The target is a copper-binding protein of the plastocyanin/azurin family, from the Bacteroidota/Chlorobiota group. Its binding site combines short helices with neighbouring loops, and the binder is a 63-residue miniprotein.

Target sequence: MANLSSKEGSPLTEYADTTVVEMKSEGIELSYSVTEIRAKAGDILLIRYKNESDMNHNIVLVREEADIRPVGIAALQAMGSDWVPEKEKERIIAHSALAYPGETVELTLEVPPPGTYPYICTYSAHWTQMQGRLISTE

Starting binder: YFFYAYKRRLERLLASGGTPEALEAAKEEFIRPVAGGGDITEDELAFIKALDYLIYRRRRRNR

All structures and binding effects described here are computed, not measured.

Problem: Binder K27 hydrogen-bonds to target S124, E42 forms a salt bridge with target R69, and R60 rests on target I28. What does K27→L/E42→Q/R60→Q do?

Solution: It is expected to reduce affinity, and no reliable bound structure emerges. Losing the hydrogen bond or salt bridge could be responsible, but the changes cannot be separated.

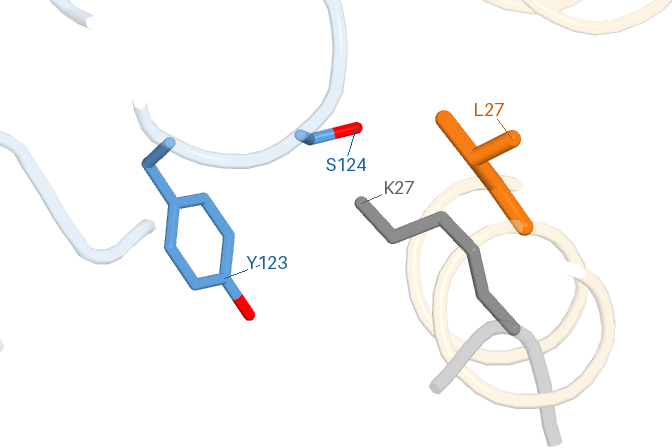
K27→L near target Y123 and S124, with the old side chain gray, the new one orange and target residues blue. Throughout, dashed lines are the polar contacts of just the one model drawn; only those that persist from model to model count as bonds in the text.

Problem: Binder I31 sits against target L76 and M79, while R59 touches target I28 and hydrogen-bonds to the D54 backbone. What about K27→Y/I31→T/R59→V, which also replaces the lysine at target S124?

Solution: Predicted affinity falls, and the binder's placement is uncertain. Small, polar threonine may suit that greasy patch poorly.

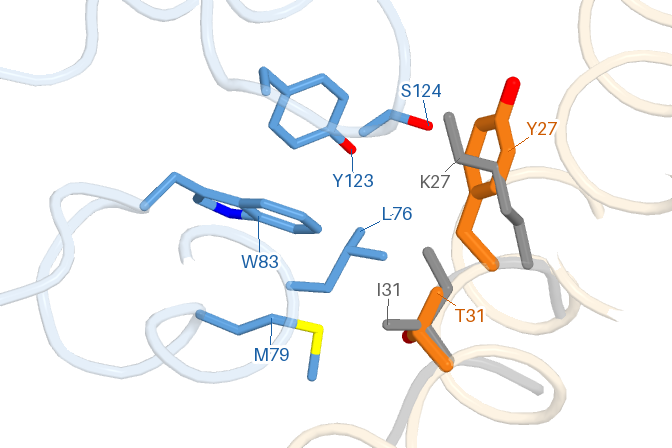
I31→T and K27→Y, overlaid on the earlier pose, with target L76, M79, Y123 and S124.

Problem: Binder I48 nestles against target L76 and A125, while E24 and Y53 only graze target Y123 and Q129, respectively. How does E24→Q/I48→V/Y53→R fare?

Solution: This candidate is expected to reduce affinity. Its contacts are unresolved, though valine might underfill the space at 48.

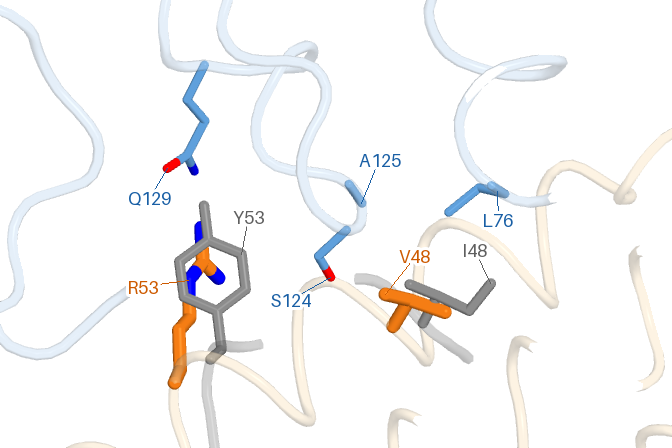
I48→V and Y53→R beside target L76, A125 and Q129.

Problem: Binder E28 hydrogen-bonds to target Y123, I31 covers target L76 and M79, and L45 leans on target W127. What follows from E28→D/I31→M/L45→M?

Solution: Weaker binding is predicted, with no dependable pose. Each change preserves chemical character, so length or shape may matter.

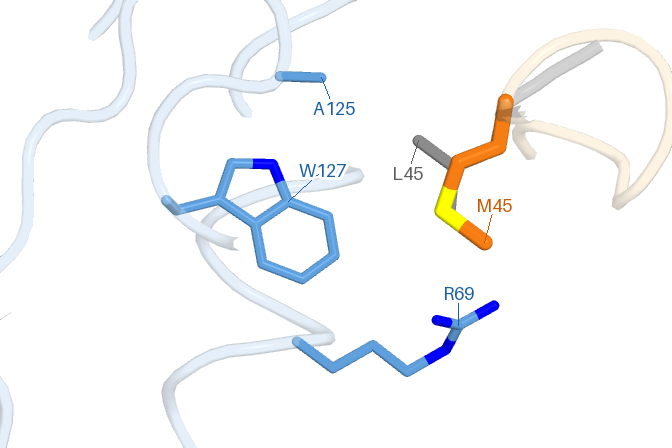
L45→M, overlaid on the earlier pose, with target R69, A125 and W127.

Problem: Binder A35 touches target Q77 and hydrogen-bonds to it through the backbone. What happens with K27→H/A35→V/L45→N, which also alters the partners of target S124 and W127?

Solution: Affinity is expected to drop, and the complex is uncertain. Valine may crowd Q77, or asparagine may cover the tryptophan poorly.

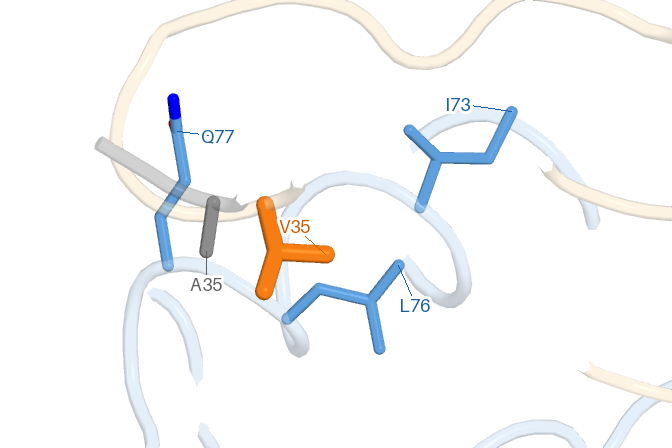
A35→V, overlaid on the earlier pose, with target I73, L76 and Q77.

Problem: Binder Y56 lies on target I28 and M55, L45 on target W127, and I48 on target L76 and A125. What is the effect of L45→Y/I48→E/Y56→S?

Solution: A large loss of affinity is predicted. No trustworthy pose is available, but putting a charge against nonpolar L76 and A125 is a plausible cost.

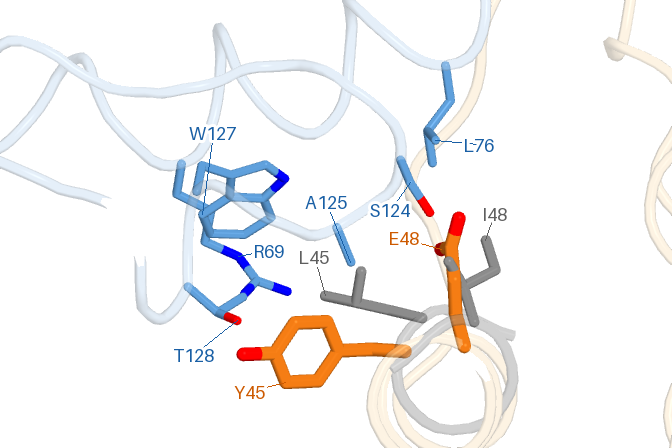
L45→Y and I48→E, overlaid on the earlier pose, with target L76, A125 and W127.

Problem: What does I48→M do alone, at that same contact with target L76 and A125?

Solution: It is expected to enhance affinity and becomes the running best. Methionine keeps both partners, while binder K27 gains a hydrogen bond to target Y123, L45 reaches target A125 and K49 reaches target L30. The flexible side chain may let its neighbours settle differently.

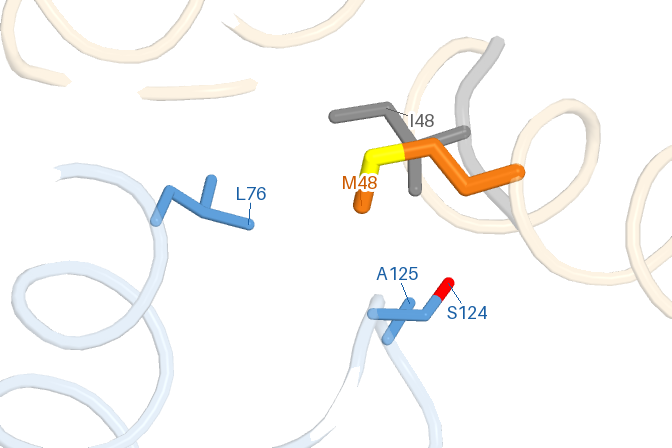
I48→M beside target L76, S124 and A125.

Problem: In the running best, binder D52 hydrogen-bonds to target S124 and H126. How does the longer acid of D52→E compare?

Solution: It is expected to reduce affinity. Glutamate keeps those bonds and presses against H126, and binder M48 now touches target S124. However, M48 loses target L76 and I31 loses target M79, suggesting that the extra length shifts the binder off the hydrophobic patch.

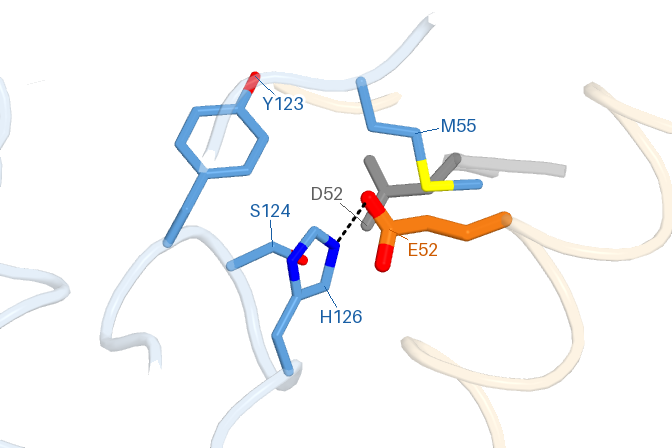
D52→E beside target M55, S124 and H126.

Problem: Binder A35 contacts target L76 and Q77, loop residue I40 touches target I73 and makes a backbone hydrogen bond with R69, and R63 pairs with target D54. What comes of A35→L/I40→N/R63→V?

Solution: Predicted affinity falls sharply, leaving no credible pose. Crowding at 35, lost nonpolar contact at 40 and the missing salt bridge could each contribute.

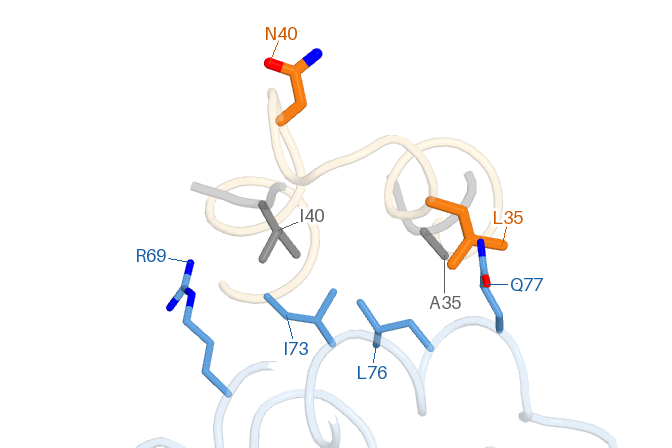
A35→L and I40→N, overlaid on the earlier pose, with target R69, I73, L76 and Q77.

Problem: Binder I31 meets target L76 and M79, A35 meets target L76 and Q77, and Y53 now touches target I28. How does I31→L/A35→M/Y53→F turn out?

Solution: The candidate is expected to bind more weakly, and its position is unclear. Every larger residue at 35 has accompanied a predicted loss, hinting at limited room, though none is tested alone.

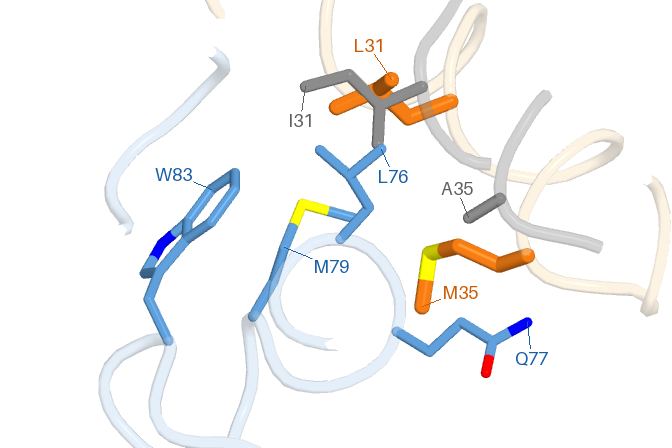
I31→L and A35→M beside target L76, Q77 and M79.

Problem: Binder K49 touches target L30 and A125 and hydrogen-bonds to T128 and Q129. Y53 contacts target I28, and Y56 spans target G27, I28, D54 and M55. What does K49→I/Y53→E/Y56→V do?

Solution: Together they are expected to enhance affinity, giving a new running best. I49 keeps L30 and A125 without the hydrogen bonds, V56 keeps I28, D54 and M55, and E53 just brushes M55. Compact nonpolar side chains may suit this surface, but no single change can take the credit.

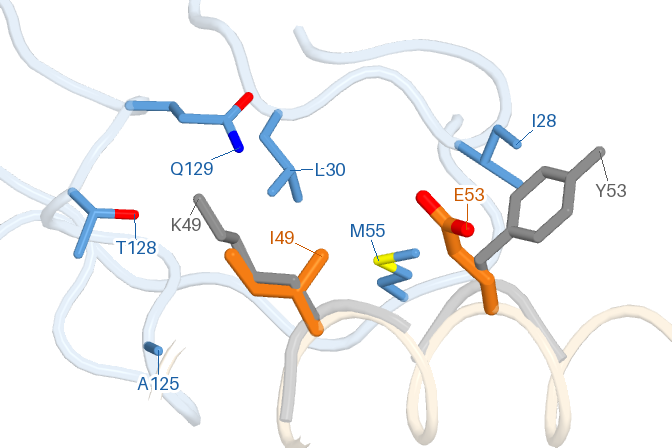
K49→I and Y53→E beside target I28, L30, M55 and A125.

Problem: Binder E28, E53 and R59 now make only glancing contact with target M79, M55 and D54, respectively. What about E28→D/E53→R/R59→F?

Solution: Modelled affinity goes down. D28 rests on M79, R53 skims target I28, L30 and M55, and F59 has no lasting partner. These contacts do not clearly explain the loss.

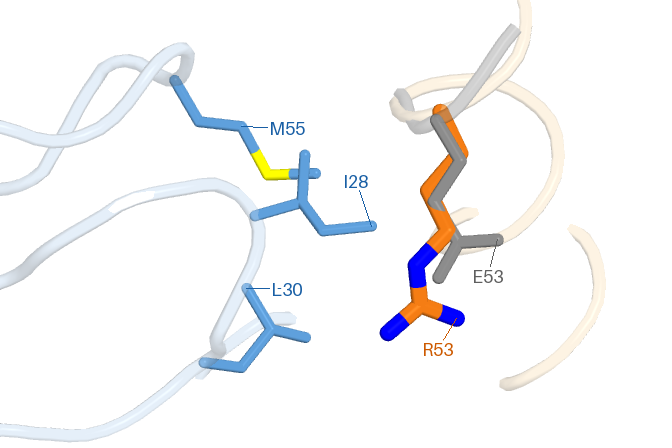
E53→R beside target I28, L30 and M55.

Problem: Binder K27 hydrogen-bonds to target Y123, E28 grazes target M79, and R60 forms a salt bridge with target D54. What results from K27→F/E28→W/R60→H?

Solution: This set is expected to reduce affinity. W28 lies against target M79, W83 and Y123, but binder I31 loses L76 and M79, F27 finds no stable contact, and H60 offers D54 a hydrogen bond in place of the salt bridge. The tryptophan may displace more useful packing than it adds.

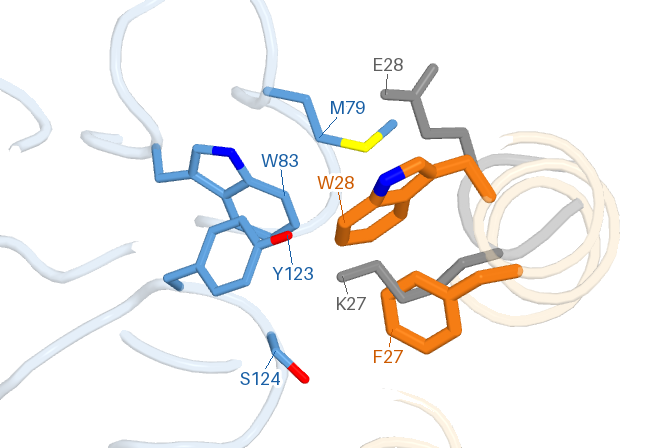
E28→W and K27→F beside target M79, W83 and Y123.

Problem: Binder L45 now covers target A125, W127 and T128, I31 covers target L76 and M79, and E53 brushes target M55. How does I31→L/L45→S/E53→Q fare?

Solution: Much weaker binding is predicted, without a reliable structure. Serine is probably too small and polar to stand in for leucine, though the other changes may contribute.

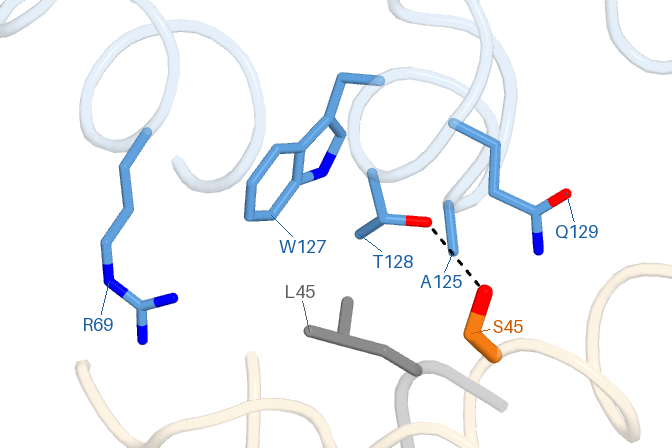
L45→S beside target A125, W127 and T128.

Problem: Binder E24 grazes target Y123, L45 sits on target A125, W127 and T128, and D52 touches target M55 while hydrogen-bonding to S124 and H126. What does E24→Y/L45→Y/D52→Y do?

Solution: It is expected to reduce affinity greatly, and the binding mode is unresolved. The rings may be too bulky, particularly at 52, where even glutamate appears too long.

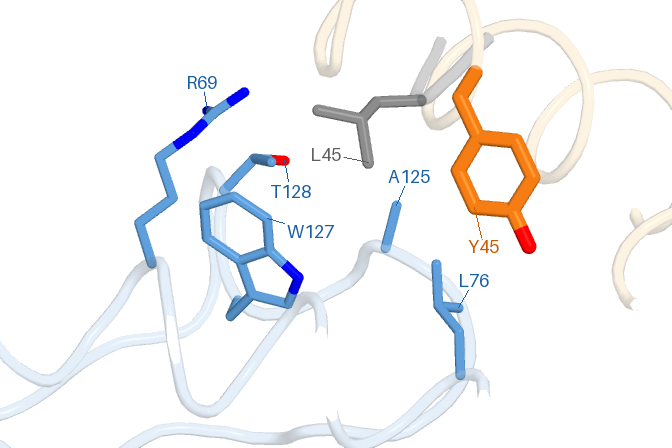
L45→Y, overlaid on the earlier pose, with target A125, W127 and T128.

Problem: Binder A26 and P33, both in the second helix, have no persistent target contact, while M48 touches target L76 and A125. What is the effect of A26→L/P33→R/M48→I?

Solution: The combination is expected to enhance affinity greatly and becomes the running best. L26 and R33 also make no lasting contact, I48 touches only A125, and binder E53 now rests on target I28. These contacts hardly explain the gain. Since methionine alone earlier outperformed isoleucine, the benefit may come from the binder's own fold: replacing proline restores a backbone NH and could steady the helix.

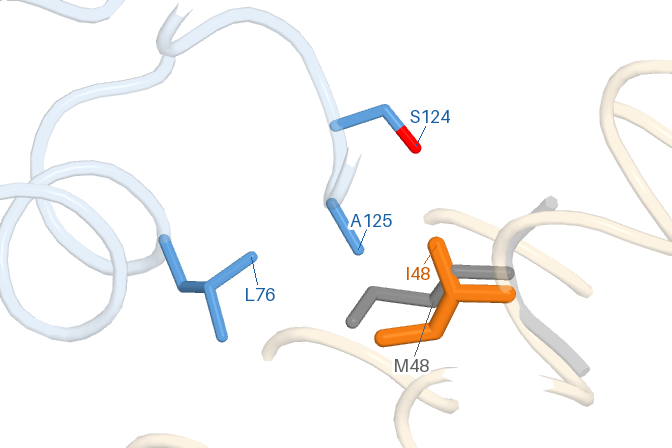
M48→I beside target L76, S124 and A125.

This candidate is the overall best, with a confidently modelled interface and far stronger predicted binding than the start. Position 48 has returned to isoleucine, leaving A26→L/P33→R/K49→I/Y53→E/Y56→V.

Final binder: YFFYAYKRRLERLLASGGTPEALEALKEEFIRRVAGGGDITEDELAFIIALDELIVRRRRRNR

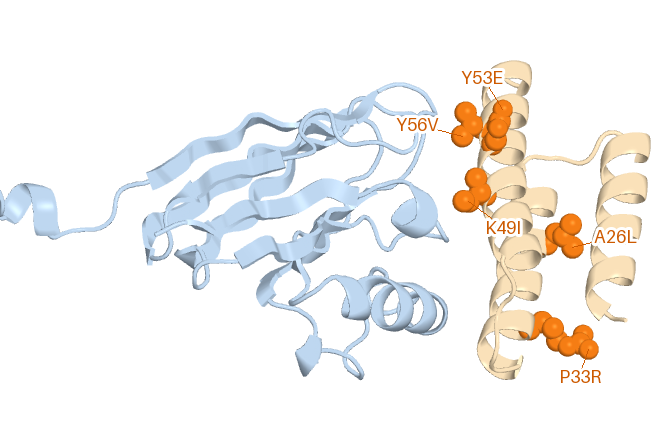
The final complex, with the target pale blue, the binder pale orange and side chains that differ from the start as orange spheres.

The predictions favor a binder that covers this target's nonpolar patches with modestly sized aliphatic side chains. Binder I31 and a small A35 meet target L76, M79 and Q77, and I40 meets target I73. L45 covers target A125, W127 and T128, with isoleucine or methionine beside it at 48. I49 and V56 extend the interface across target L30, I28 and M55.

The favored polar contacts are a short aspartate at binder 52 for target S124 and H126, K27 for target Y123, and salt bridges from E42 to target R69 and from R60 to target D54. A second helix without proline at 33 may also help.

The predictions argue against lengthening 52 and, less firmly because those changes come in groups, against bulk at 28 or 35 and polar replacements at 31, 40, 45 or 48.